# A nanobody against the flagellar protein FlgN

The surface in question spans two helical stretches and the loop between them on FlgN, a flagellar protein from Phyllobacteriaceae. The binder is a 114-residue nanobody (VHH). All structures and binding effects described here come from computer prediction, not from experiments.

Target sequence: MSSLDTDDRVLKVLNRLDAVLDFENTALGTDPDFDVEASNVLKSRCLYELSTLTEAVQPEQMSGRHGEMLVAIRGKLERNTAKVKAHLDAVRKVTDLLRDAAQEAEADGTYTADQFYMREVI

Starting binder: DVQLQESGGGLVQAGGSLRLSCAASGSILDMNYLGWWRQAPGKEREFVARIINGKSTLLADSVKGRFTISIDSAENTLALQMNRLKPEDTAVYYCFAMDNDVYWGQGTQVTVSS

Numbering is sequential along each chain and follows no antibody scheme. Each trial alters the current lead, the best design so far. The first lead is the starting binder, which has no reliable placement on the target.

## The CDR3 loop

Q: Trial 1 makes V102K in CDR3, where the valine has no dependable contacts yet. How would predicted affinity compare?

A: It is lower, so valine stays. Neither version docks convincingly, so contacts cannot explain the difference.

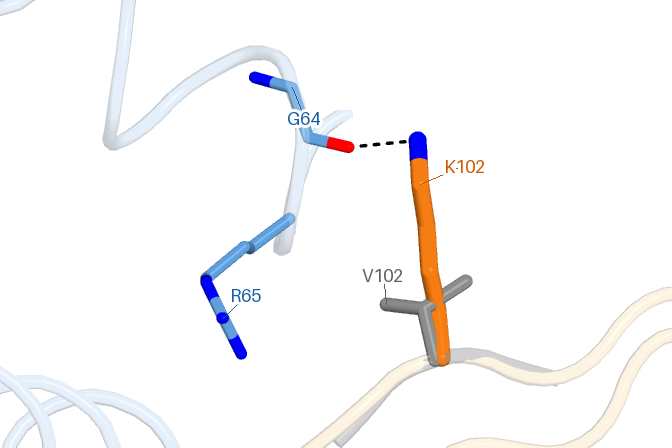
V102K near target G64 and R65, with the old binder laid onto the new pose; close-ups show old side chains in gray, new ones in orange and target residues in blue. Each close-up shows one of several predicted models, with close polar atoms joined by dashes; the description keeps to bonds found in a majority of the models.

Q: Trial 2 makes M98F, at another CDR3 position without established contacts. What is the predicted effect on complex formation?

A: It is favored, and this becomes the current lead. A defined pose appears, with F98 against target F23, A38, S39 and L42. The rigid ring probably anchors the binder on this largely hydrophobic patch better than flexible methionine can.

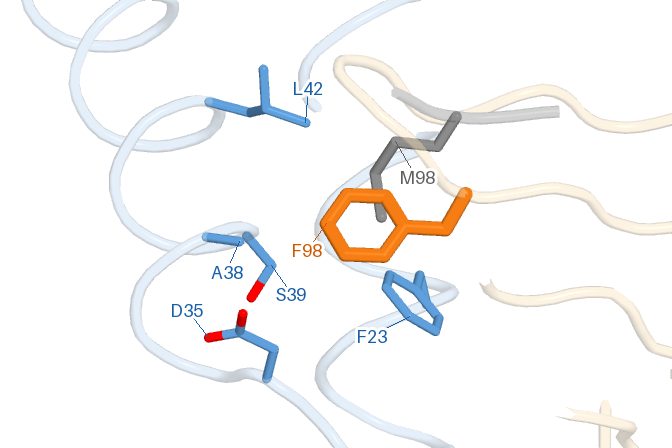
M98F with target F23, D35, A38, S39 and L42.

## Around the target's loop

Q: Trial 3 combines Y33I in CDR1 with I52V in CDR2. Y33 contacts target F23 and D31, hydrogen bonding to the latter, while I52 grazes target D33. Is this a predicted gain of affinity?

A: No, predicted affinity falls sharply, and the pair is dropped. The pose becomes uncertain. Losing the tyrosine's hydrogen bond may matter, but this trial cannot separate the substitutions.

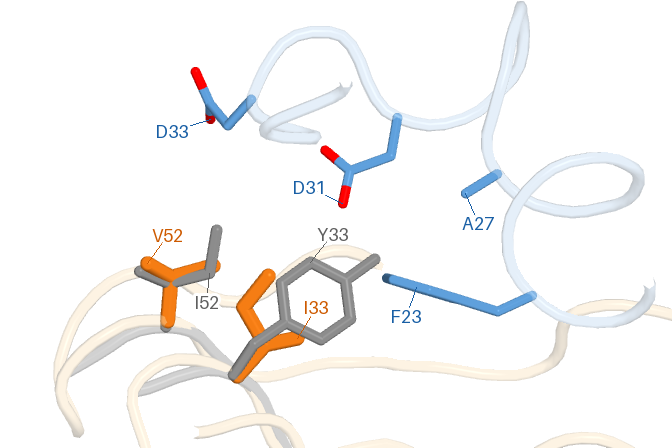
Y33I and I52V laid onto the earlier pose, with target F23, A27, D31 and D33.

Q: Trial 4 makes R50K in CDR2. The arginine lies against target D31 and forms salt bridges with both it and target D33. Keep, cut or indifferent?

A: Cut; modelled binding is far worse, with no reliable placement. Lysine preserves the charge, but probably cannot span two carboxylates as arginine's broad guanidinium group does.

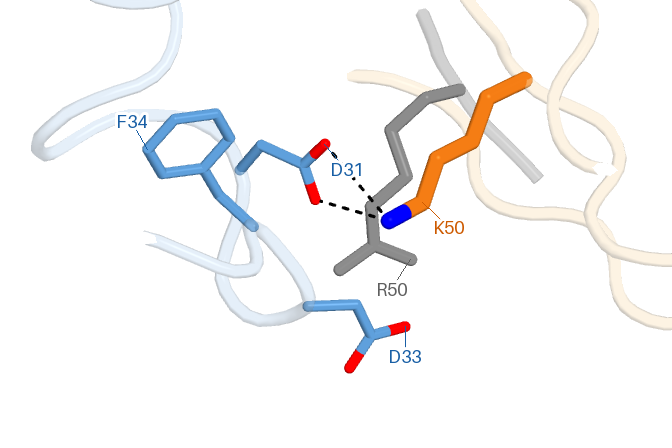
R50K with target D31, D33 and F34.

Q: Trial 5 makes Y33W, replacing the tyrosine that touches target F23 and hydrogen bonds to target D31. Does the predicted hold strengthen?

A: No, it weakens, and tyrosine stays. The binder has no settled pose. Tryptophan can donate a hydrogen bond, but its larger ring may put the donor in the wrong place.

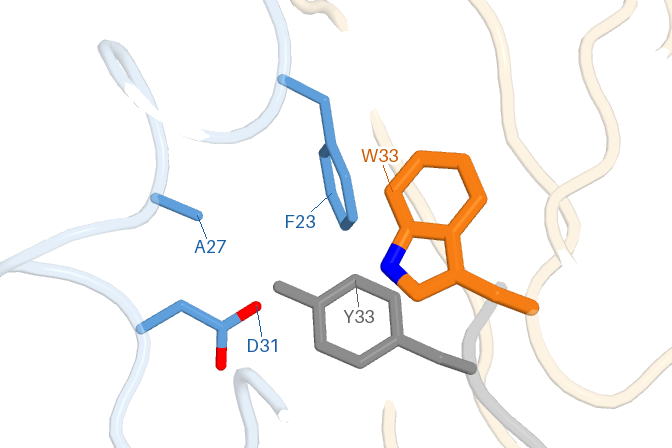
Y33W with target F23, A27 and D31.

## CDR3 and the target's first helical stretch

Q: Trial 6 changes only D101V, at a CDR3 aspartate that forms a salt bridge with target R16. How would predicted affinity compare?

A: It is much lower, so aspartate stays. Docking becomes unreliable. Valine cannot pair with arginine, which suggests that this charge pair helps position CDR3.

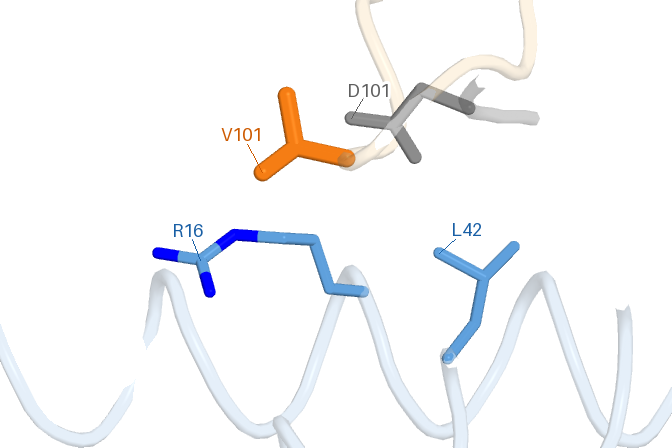
D101V with target R16 and L42.

## The neighbors of target D31

Q: Trial 7 makes L58H in CDR2, where leucine rests against target D31. What is the predicted effect on complex formation?

A: It is strongly disfavored, and the current lead stands. No clear pose remains. A flat, polar histidine may fit poorly where leucine supplies nonpolar cover beside the salt bridges.

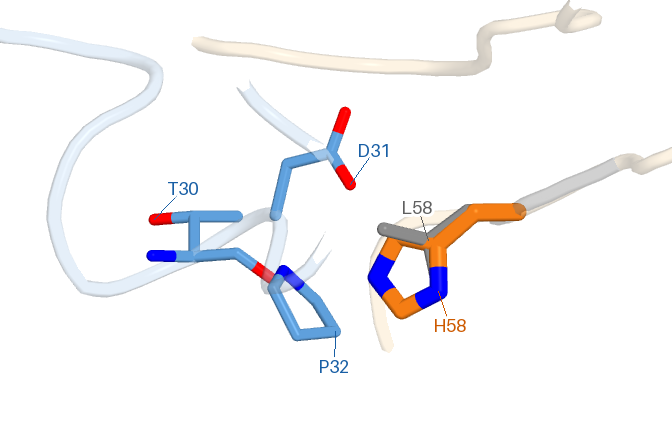
L58H laid onto the earlier pose, with target T30, D31 and P32.

Q: Trial 8 makes L58V, at the same leucine beside target D31. Is this a predicted gain of affinity?

A: No, predicted affinity drops steeply, and leucine stays. The pose is again uncertain. Valine is nonpolar but shorter, so both trials point to a need for leucine's reach and shape.

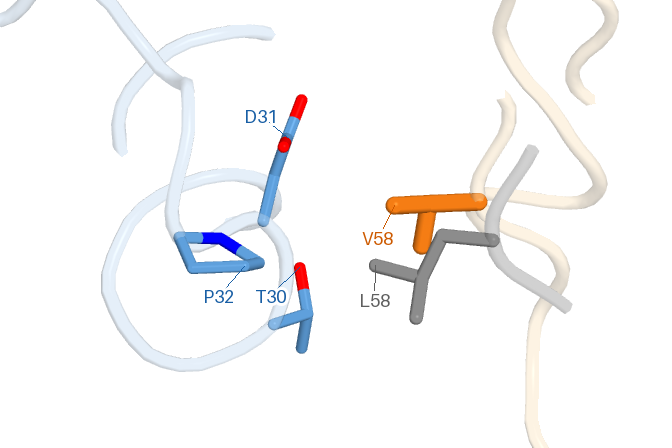
L58V with target T30, D31 and P32.

Q: Trial 9 makes Y33F, removing the hydroxyl from the ring that meets target F23 and D31. Keep, cut or indifferent?

A: Cut; computed binding is far worse, without a dependable pose. Since only the hydroxyl differs, its hydrogen bond to target D31 looks central.

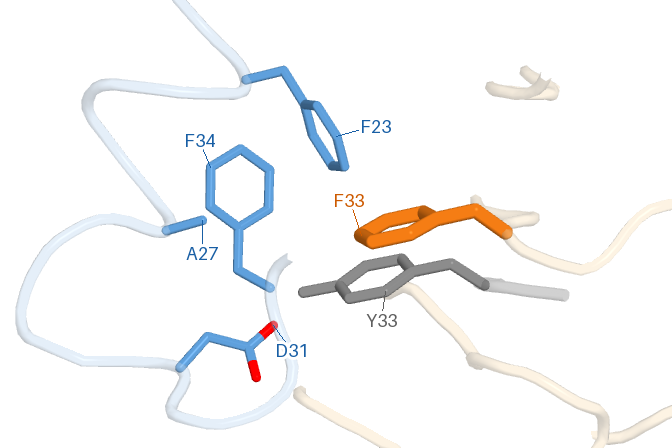
Y33F with target F23, A27, D31 and F34.

## Target F23 and the adjoining loop

Q: Trial 10 makes F96Y in CDR3, where phenylalanine sits against target F23. Does the predicted hold strengthen?

A: No, it stays roughly level, and the current lead is unchanged. Y96 still meets target F23. Binder Y33 trades packing against target D31 for target F34, and binder W37 loses its contact and hydrogen bond with target T26. Binder R45 gains a salt bridge to target D18 but approaches the like-charged target K76. These shifts may cancel out.

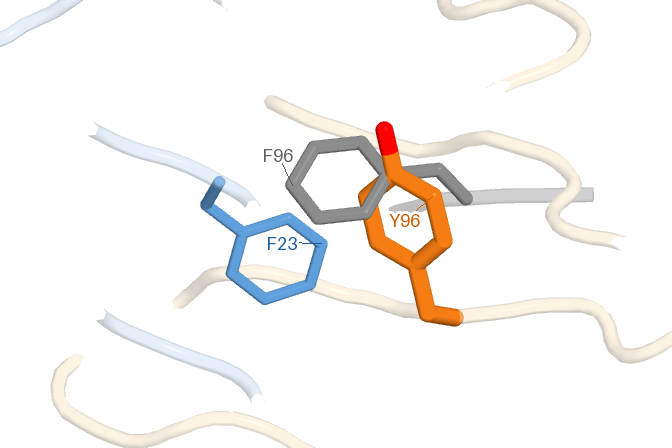
F96Y with target F23.

Q: Trial 11 makes Y33I alone, replacing the tyrosine that bridges target F23 and D31. How would predicted affinity compare?

A: It is much lower, and tyrosine stays. The pose is unresolved, plausibly because isoleucine offers neither ring nor hydroxyl. Y33I could thus account for trial 3, leaving the effect of I52V unknown.

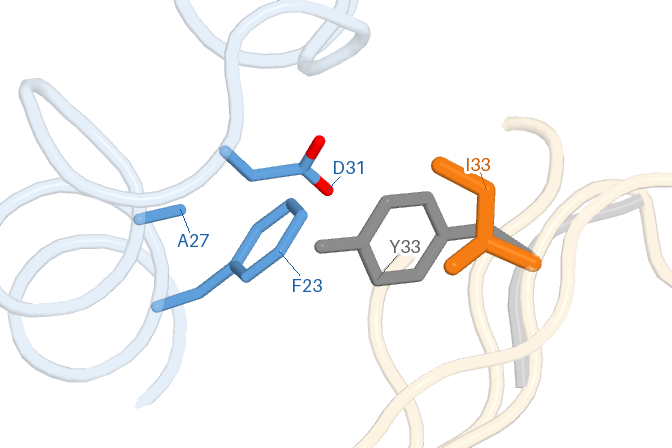
Y33I laid onto the earlier pose, with target F23, A27 and D31.

Q: Trial 12 makes S56Y in CDR2, where serine just brushes target D33. What is the predicted effect on complex formation?

A: It is disfavored, so serine stays. Y56 finds no lasting contact, and binder F98 loses touch with target S39. The bulky ring may nudge the binder without adding anything in return.

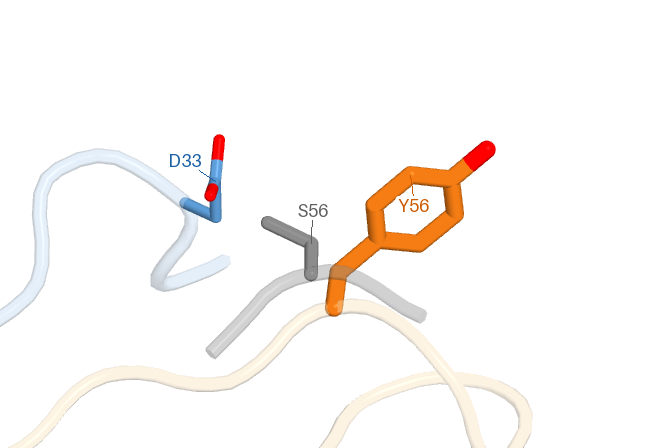
S56Y with target D33.

Q: Trial 13 makes F96L, at the CDR3 phenylalanine adjoining target F23. Is this a predicted gain of affinity?

A: Yes, predicted affinity improves, giving a new current lead that carries M98F and F96L. L96 touches the same target residue, so contacts alone do not explain the gain. A smaller nonpolar side chain may fit more easily than either aromatic ring.

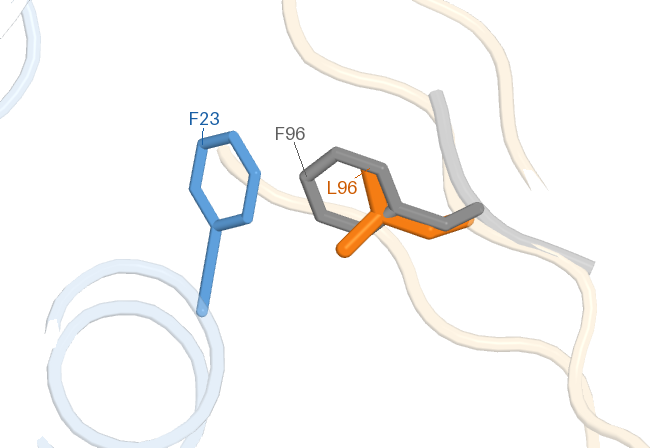
F96L with target F23.

## Target D31 and D33

Q: Trial 14 pairs I52K in CDR2 with D99G in CDR3. I52 lightly touches target D33, and D99 has no stable target contact. Keep, cut or indifferent?

A: Keep; modelled binding improves, and both join the current lead. K52 hydrogen bonds to the backbone of target D33, while G99 stays out of contact. Binder F98 picks up contact with target L42, and binder R50 loses its packing against target D31 but retains the salt bridges. Both substitutions make the binder more positive, which may suit the acidic loop, but neither can be credited alone.

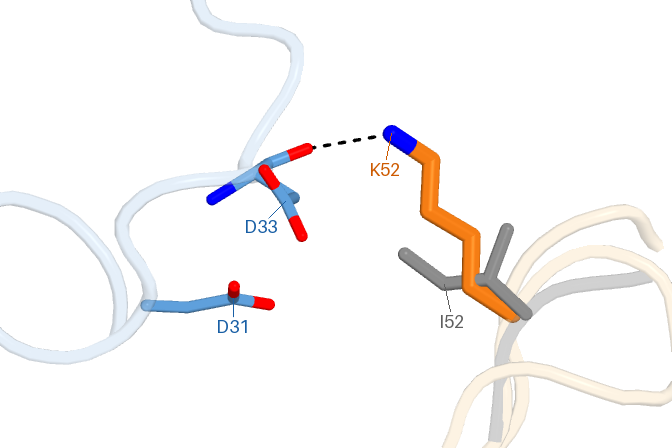
I52K, from the pair with D99G, beside target D31 and D33.

Q: Trial 15 combines Y33A and L34V in CDR1. Y33 engages target F23 and D31, while L34 has no consistent target contact. Does the predicted hold strengthen?

A: No, it weakens greatly, and both are discarded. Neither new residue holds a target contact. Binder K52 now rests against target D33, but binder R50 loses its salt bridge there and binder F98 leaves target S39. Earlier trials point to the missing tyrosine, although L34V is not tested alone.

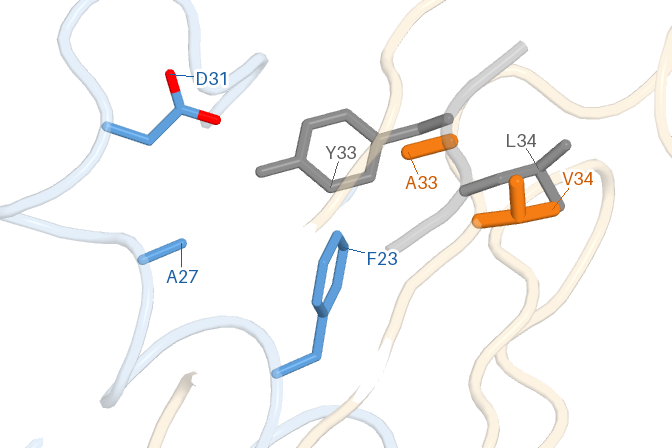
Y33A, from the pair with L34V, beside target F23, A27 and D31.

Q: Trial 16 changes only Y33M, at the tyrosine touching target F23 and hydrogen bonded to target D31. How would predicted affinity compare?

A: It is lower, so tyrosine stays. M33 still reaches target F23 but not D31, and binder F98 loses target S39. Methionine seems to supply only the hydrophobic half of tyrosine's role.

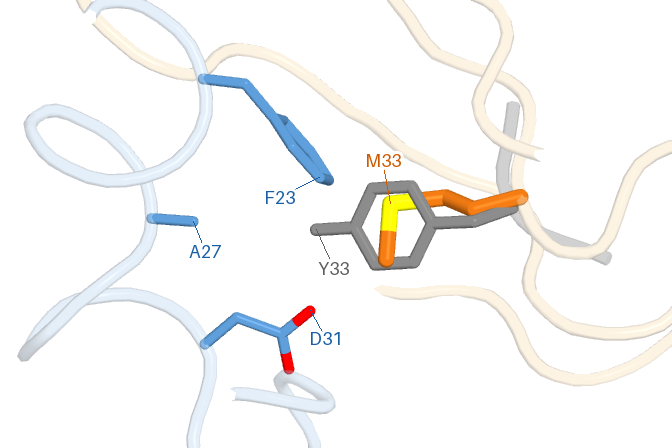
Y33M with target F23, A27 and D31.

## What this target wants from a binder

The best design comes from trial 14 and carries I52K, F96L, M98F and D99G. It is predicted to bind far better than the start, with moderate confidence in its interface.

Final binder: DVQLQESGGGLVQAGGSLRLSCAASGSILDMNYLGWWRQAPGKEREFVARIKNGKSTLLADSVKGRFTISIDSAENTLALQMNRLKPEDTAVYYCLAFGNDVYWGQGTQVTVSS

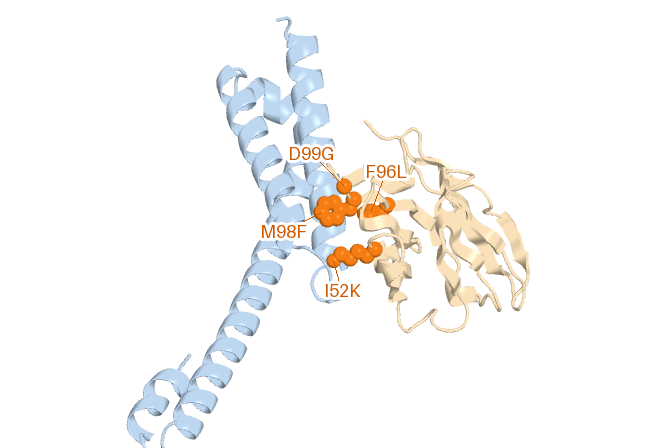
The whole final complex, with the target pale blue, the binder pale orange and side chains that differ from the start as orange spheres.

The predictions favor a hydrophobic cluster around target F23, built from binder Y33, W37, L96, F98, V102 and W104. Phenylalanine suits position 98, and leucine does better than either ring tried at 96. Framework contacts, untested here, extend the interface: binder W37 hydrogen bonds to target T26, binder W104 to the backbone of target A19, and binder F47 touches target T30.

At the acidic loop, the predictions favor binder Y33 with its hydroxyl on target D31, binder R50 bridging target D31 and D33, and binder L58 alongside. Binder K52 appears helpful, though it is tested only with D99G. On the helix, binder D101 supplies the negative charge for target R16.

The predictions argue against lysine at binder position 102, tyrosine at 56, loss of the charge at 101, and every replacement tried at 33, 50 and 58, even ones as conservative as Y33F, R50K and L58V.